# Reading a nanobody interface with RsfS

The target is ribosomal silencing factor RsfS from Bacteroidia.

Target sequence: MLKTEQVVNKIIEALEDNKAHRIVKIDLRKIENCFCSFFVICHGTSGTHIAGLTDAVEEKVREDLDERPFHIEGLNAAQWVVVDYGDIVVHIFEKELRDYYQLEDFWADAQITEIAGEPEMLTYSGYHTTNGTN

Starting nanobody, numbered sequentially along the chain: QVQLQESGGGLVQAGGSLRLSCAASERLSSLLAVGWYRQAPGKEREFVATINRGGRTRYADSVKGRFTISRDNAKNTVYLQMNSLKPEDTAVYYCAAERISRGSPDRYWGQGTQVTVSS

Folding the sequences together gives this model.
Amino acid sequence: MLKTEQVVNKIIEALEDNKAHRIVKIDLRKIENCFCSFFVICHGTSGTHIAGLTDAVEEKVREDLDERPFHIEGLNAAQWVVVDYGDIVVHIFEKELRDYYQLEDFWADAQITEIAGEPEMLTYSGYHTTNGTN
Amino acid sequence: QVQLQESGGGLVQAGGSLRLSCAASERLSSLLAVGWYRQAPGKEREFVATINRGGRTRYADSVKGRFTISRDNAKNTVYLQMNSLKPEDTAVYYCAAERISRGSPDRYWGQGTQVTVSS
């Protein structure tokens, strides 16, 4: 498994363990001129939850893989936090902003995997869900 | 860099209507969202309305039911139809576009157009 894929998997594990909602992995490796190889997108239920998710990702990736983000932005407001690992960018939203921007839809040509997690309107918004798979 | 050119501002009597236009220098489909903000003298710039790439709209509570945002992809133009105007709507109206980035969207502003609503 490539190091990048190991880091993505650890990020997702940290998010799952801390009850992030609707975790989506977007594989951008076949998209020309893209910013990075992977986006990971989820939302939290409050600013406190979003900050906790950010901390959990940082801690788990550092402890297990000795990797640190290059940059974190948005922590002050905790409405949209970006954790930038270079080739992987993690987006942790509040639900309203996630629903408005729908970053997943921008990348319609990419391979998108939704991780089974906290049940929340799984059939809402028309996203493809993978209940019980991957 | 996204360039935005606003038009359609002016003087109008209360109860009247105006339509603002915002022409973008690139395809609207390459932008996450385009919207309108306004700034009255002595106040902070405030959100008015946005329309995202998929056509979903958001409005400030103070303008819901009176203002309608729309877009024309063929003309790379976003419109703000303003009906039932009130003196409180007097402000400089700014178009803003948001482009996808690796992090938070990059935001670009137009020059602003003055809207004045007389009683």

Every structure and binding outcome described here is predicted by computation rather than measured.

## Position 100 in CDR3

Would the binder mutation I100->L loosen the predicted grip on the target? Yes, it would, so the starting design remains the template, the best design so far. Isoleucine rests against the target's hydrophobic F35, L103, F106 and W107. The leucine variant has no reliably modelled pose, so its contacts cannot explain the loss.

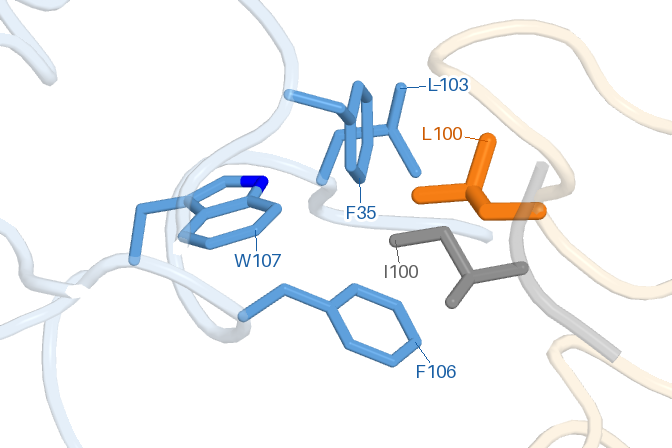
I100->L is shown beside target F35, L103, F106 and W107, with the old side chain gray, the new one orange and target residues blue. Only one of the repeated predictions is pictured each time, with dashes for its possible hydrogen bonds; some don't hold up in repeat predictions, and the text doesn't count them.

Is I100->F an upgrade or a downgrade for predicted binding? A large downgrade, and isoleucine stays. The variant cannot be placed on the target with confidence. Phenylalanine is also hydrophobic, but its rigid ring may be too bulky for the space that isoleucine occupies.

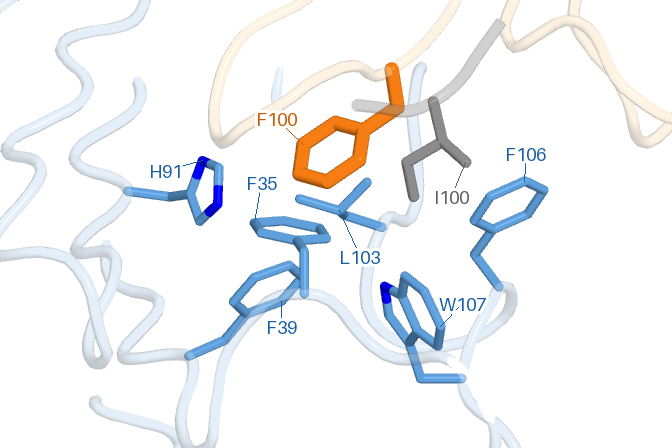
I100->F is shown among target F35, F39, H91, L103, F106 and W107.

## CDR2 and CDR3 along target Y100 to W107

Is N52->S expected to increase the binder's affinity? Yes, and this variant becomes the template. Both residues lie against target Y100 and hydrogen-bond to its backbone, but serine also bonds to Y100 through its own backbone. The shorter side chain may let CDR2 settle more closely around the tyrosine.

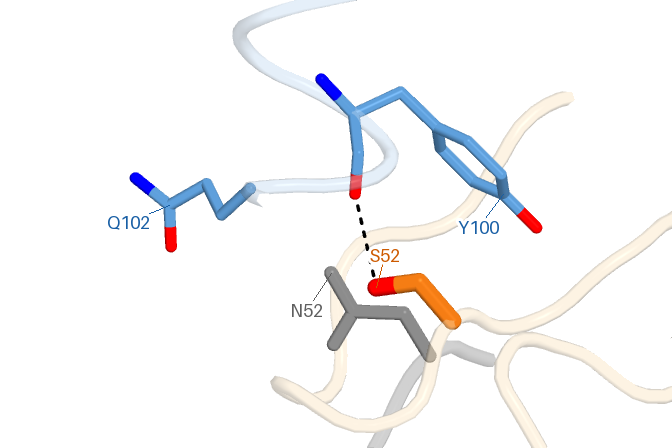
N52->S is shown with target Y100 and Q102.

With S52 in place, would I100->L cost the binder grip? No, the predicted grip stays about the same, and the template keeps isoleucine. Leucine retains target F35, L103 and W107 while trading F106 for F39. Elsewhere, binder E98 stops packing against target Y101, and binder R102 against target V89. The same mutation hurts the starting design, so its effect appears to depend on the surrounding sequence.

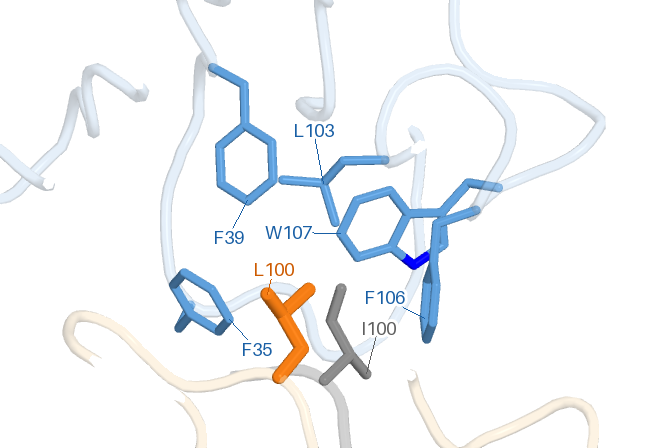
I100->L is shown among target F35, F39, L103, F106 and W107.

Is the binder's R53->P an upgrade or a downgrade? A steep downgrade is predicted, so R53 stays. Arginine leans on target F106, whereas the proline variant has no dependable pose. Proline removes the long side chain and restricts the backbone, and either could matter.

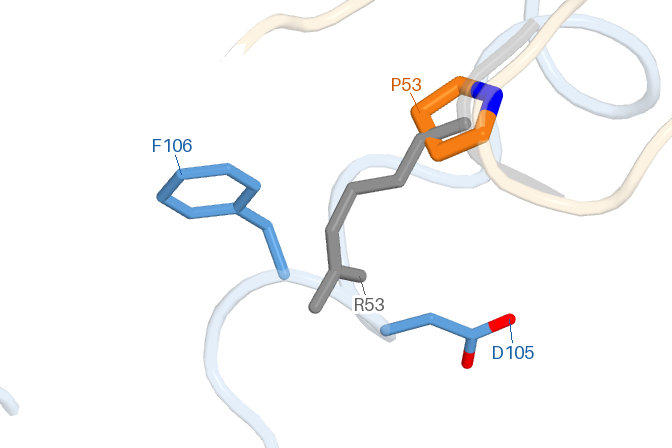
R53->P is overlaid on the earlier design's pose, near target D105 and F106.

Is R56->I expected to raise the binder's affinity? Yes, a rise is expected, and I56 joins the template. Arginine touches target Y100 and Q102 and hydrogen-bonds to Q102 and the D99 backbone. Isoleucine keeps only the packing against Y100. A compact hydrophobic side chain may serve better than a flexible charged one, whose hydrogen bonds must compete with water.

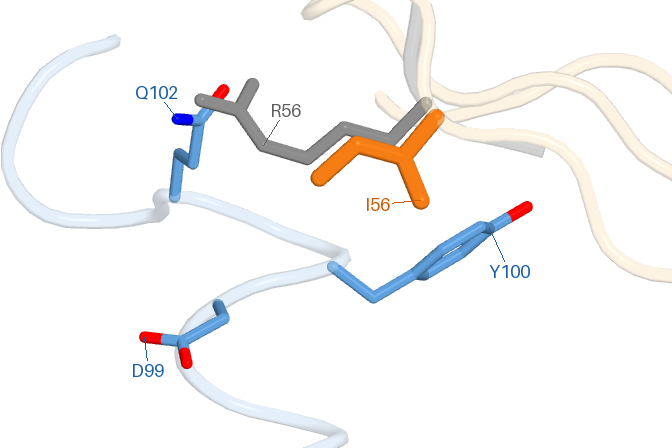
R56->I is shown with target D99, Y100 and Q102.

If T50->V and S52->F were made together, would the binder lose grip? Yes, its predicted grip loosens sharply, and neither is kept. Binder T50 and S52 each touch and hydrogen-bond to target Y100, while the variant's placement is uncertain. Both mutations remove a hydroxyl and phenylalanine adds bulk, but their effects cannot be separated.

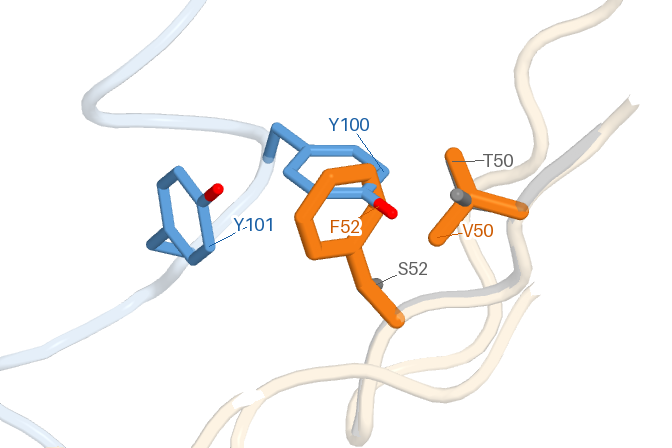
T50->V and S52->F are overlaid on the earlier design's pose, near target Y100 and Y101.

Is pairing I100->L with S104->G an upgrade or a downgrade for the binder? A predicted upgrade, and both enter the template. Leucine keeps isoleucine's target partners and adds F39. Glycine gives up serine's hydrogen bonds to target E73 and only grazes W80 and V82.

The pose also shifts: binder L32 gains target W80 and loses L103, while binder R102 loses target V89. Glycine's flexibility may help the loop seat leucine, but neither mutation is tried alone on this template, so the credit belongs to the pair.

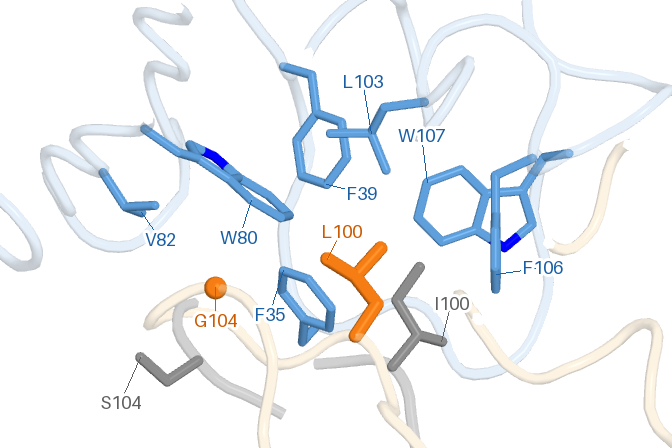
I100->L and S104->G are shown with target F35, F39, W80, V82, L103, F106 and W107.

Is R53->G expected to increase the binder's affinity? No, a large decrease is expected, and arginine stays. In this template it lies against target F106 and hydrogen-bonds to the backbones of D105 and F106, whereas glycine makes no lasting contact. Since flexible glycine and rigid proline both fare badly, the arginine side chain itself probably matters.

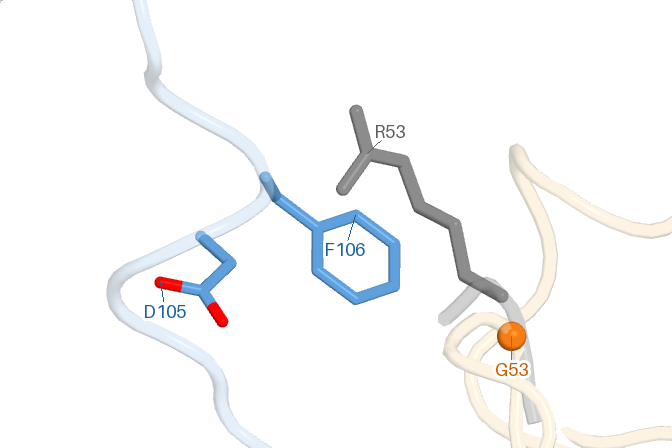
R53->G is shown beside target D105 and F106.

## CDR1 and CDR2 around target Y100

Would A33->G weaken the binder's grip? Yes, the modelled grip loosens, so A33 remains. Alanine touches target Y100, and glycine holds no steady contact. Even a methyl group may usefully fill space beside an aromatic ring, or help steady the backbone.

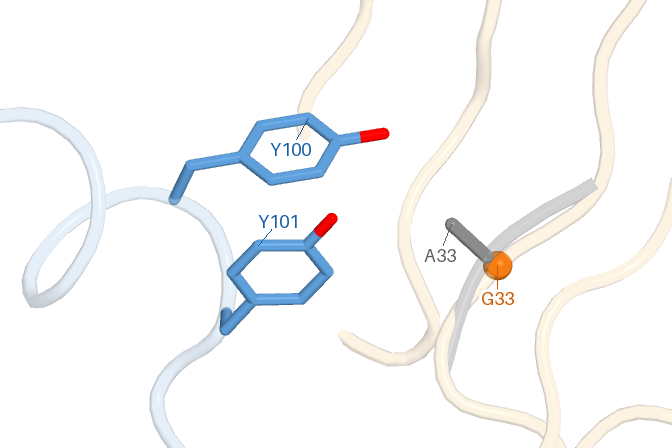
A33->G is shown beside target Y100 and Y101.

For predicted binding, is the binder's R58->H an upgrade or a downgrade? Neither; it is a sideways move, and the template keeps R58. Histidine rests against target Y100 as arginine does, suggesting that this contact does not require arginine's length or charge.

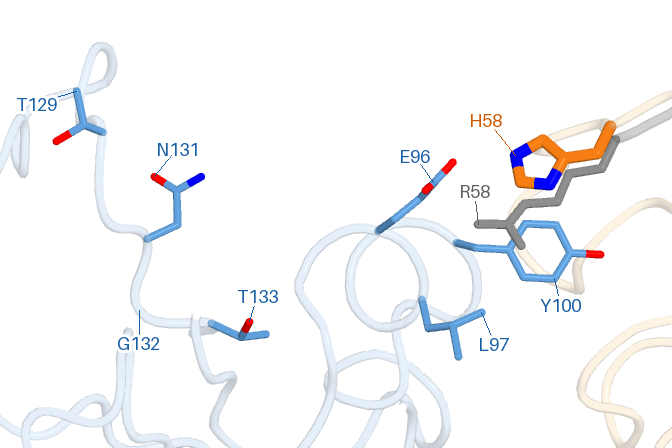
R58->H is shown with target residues including E96, L97 and Y100.

## CDR3 beside target F35 and D84

Are S101->M and R102->V together expected to increase the binder's affinity? No, a large drop is expected, and the template is unchanged. Binder position 101 only brushes target F35 with either residue. At 102, valine still touches F35 but loses arginine's salt bridge to target D84 and its hydrogen bonds to the F35 and G86 backbones. Those losses are a plausible cause, though methionine may contribute.

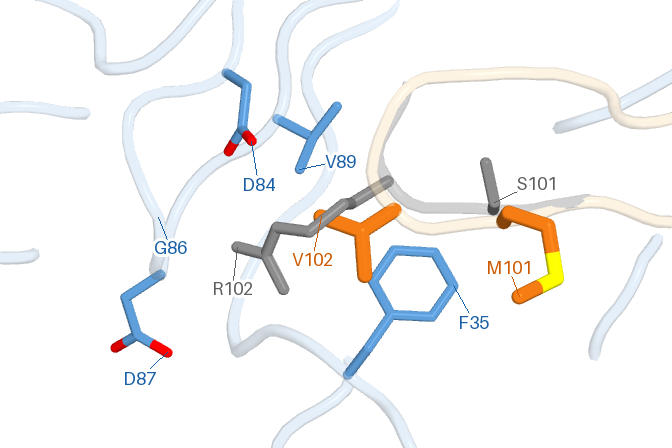
S101->M and R102->V are shown with target F35, D84, G86, D87 and V89.

## CDR2 positions 51 and 56

Would a binder carrying I51->Y and I56->A lose grip? Yes, a much looser grip is predicted, so both isoleucines stay. Position 51 still skims target Y100, alanine at 56 still packs against it, and binder R102 gains packing against target G86. These contacts do not explain the loss or show which mutation causes it.

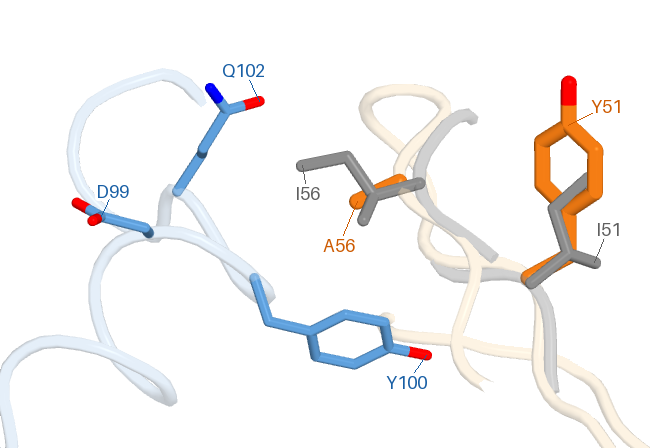
I51->Y and I56->A are shown with target D99, Y100 and Q102.

Is I51->L alone an upgrade or a downgrade for the binder? Neither; predicted binding is about the same, and I51 stays. Both side chains scarcely reach target Y100. Binder R102 again gains packing against target G86, with no evident benefit.

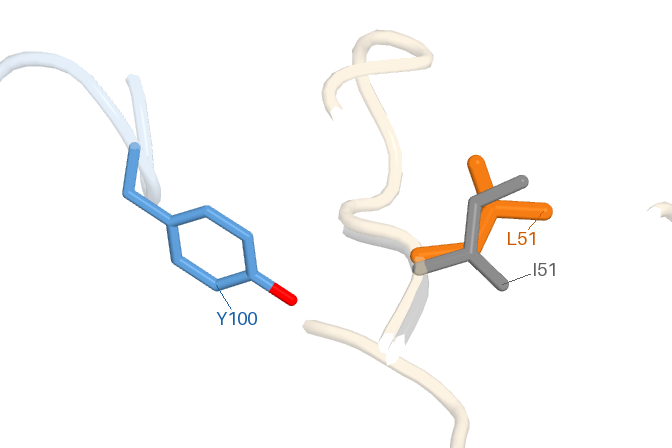
I51->L is shown beside target Y100.

## The loops facing target W80 and Y101

Is combining E98->Q with P105->N expected to raise the binder's affinity? No, a steep fall is expected, and neither is carried forward. Binder E98 touches and hydrogen-bonds to target Y101, while binder P105 sits against target W80. The variant yields no trustworthy pose. Losing glutamate's charge, proline's rigid ring or both could be responsible.

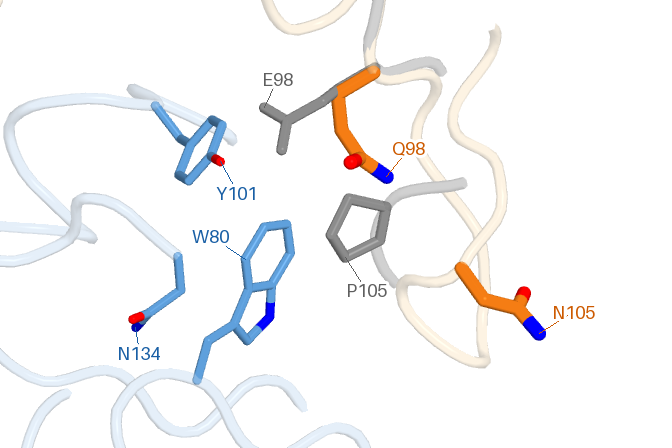
E98->Q and P105->N are overlaid on the earlier design's pose, with target W80, Y101 and N134.

If L32->S and P105->G were made together, would the binder lose grip? Yes, its predicted grip loosens greatly, and the template stands. Binder L32 nestles against target W80, Y101 and F106, and binder P105 also meets W80. No reliable pose emerges for the variant. Stripping nonpolar surface from beside these rings may be the cost, though neither mutation can be singled out.

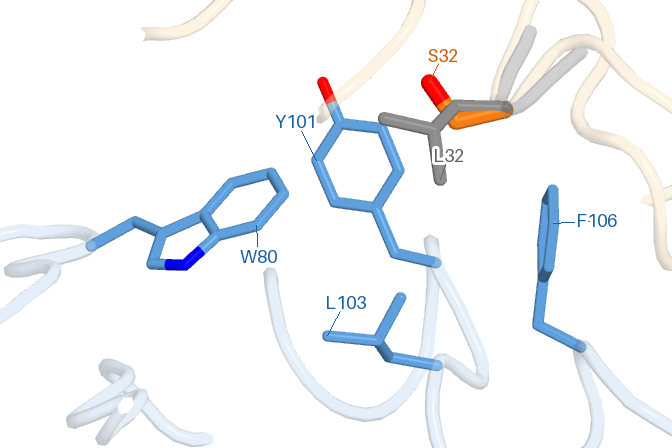
L32->S is overlaid on the earlier design's pose, near target W80, Y101, L103 and F106.

## The whole interface

The best design carries N52->S, R56->I, I100->L and S104->G, and is predicted to bind far better than the start, with a confidently modelled interface.

Its sequence: QVQLQESGGGLVQAGGSLRLSCAASERLSSLLAVGWYRQAPGKEREFVATISRGGITRYADSVKGRFTISRDNAKNTVYLQMNSLKPEDTAVYYCAAERLSRGGPDRYWGQGTQVTVSS

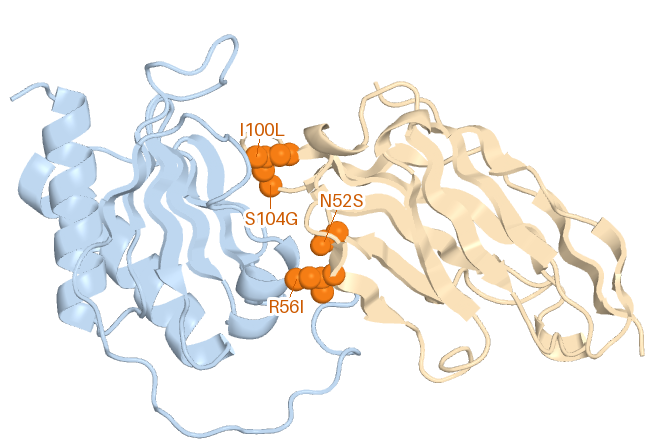
The final complex shows the target in pale blue and the binder in pale orange, with side chains that differ from the start as orange spheres.

The predictions favor a binder that surrounds target Y100. That means alanine at 33, small hydrogen-bonding residues at 50 and 52, and hydrophobic isoleucine at 56. Binder position 58 accepts arginine or histidine, and 51 accepts isoleucine or leucine.

For the target's hydrophobic patch of F35, F39, L103, F106 and W107, they favor a branched aliphatic residue at binder position 100, with leucine doing best in the design that also has G104. They also favor keeping binder R53 against target D105 and F106. Paired mutations give less direct support for binder R102 at target D84, binder E98 at target Y101, and the binder's nonpolar L32 and P105 at target W80.

On the binder, the predictions disfavor phenylalanine at 100, glycine at 33, and glycine or proline at 53. They also count against pairing V50 with F52 or Y51 with A56, and against paired mutations that give up the salt bridge or strip the packing around target W80.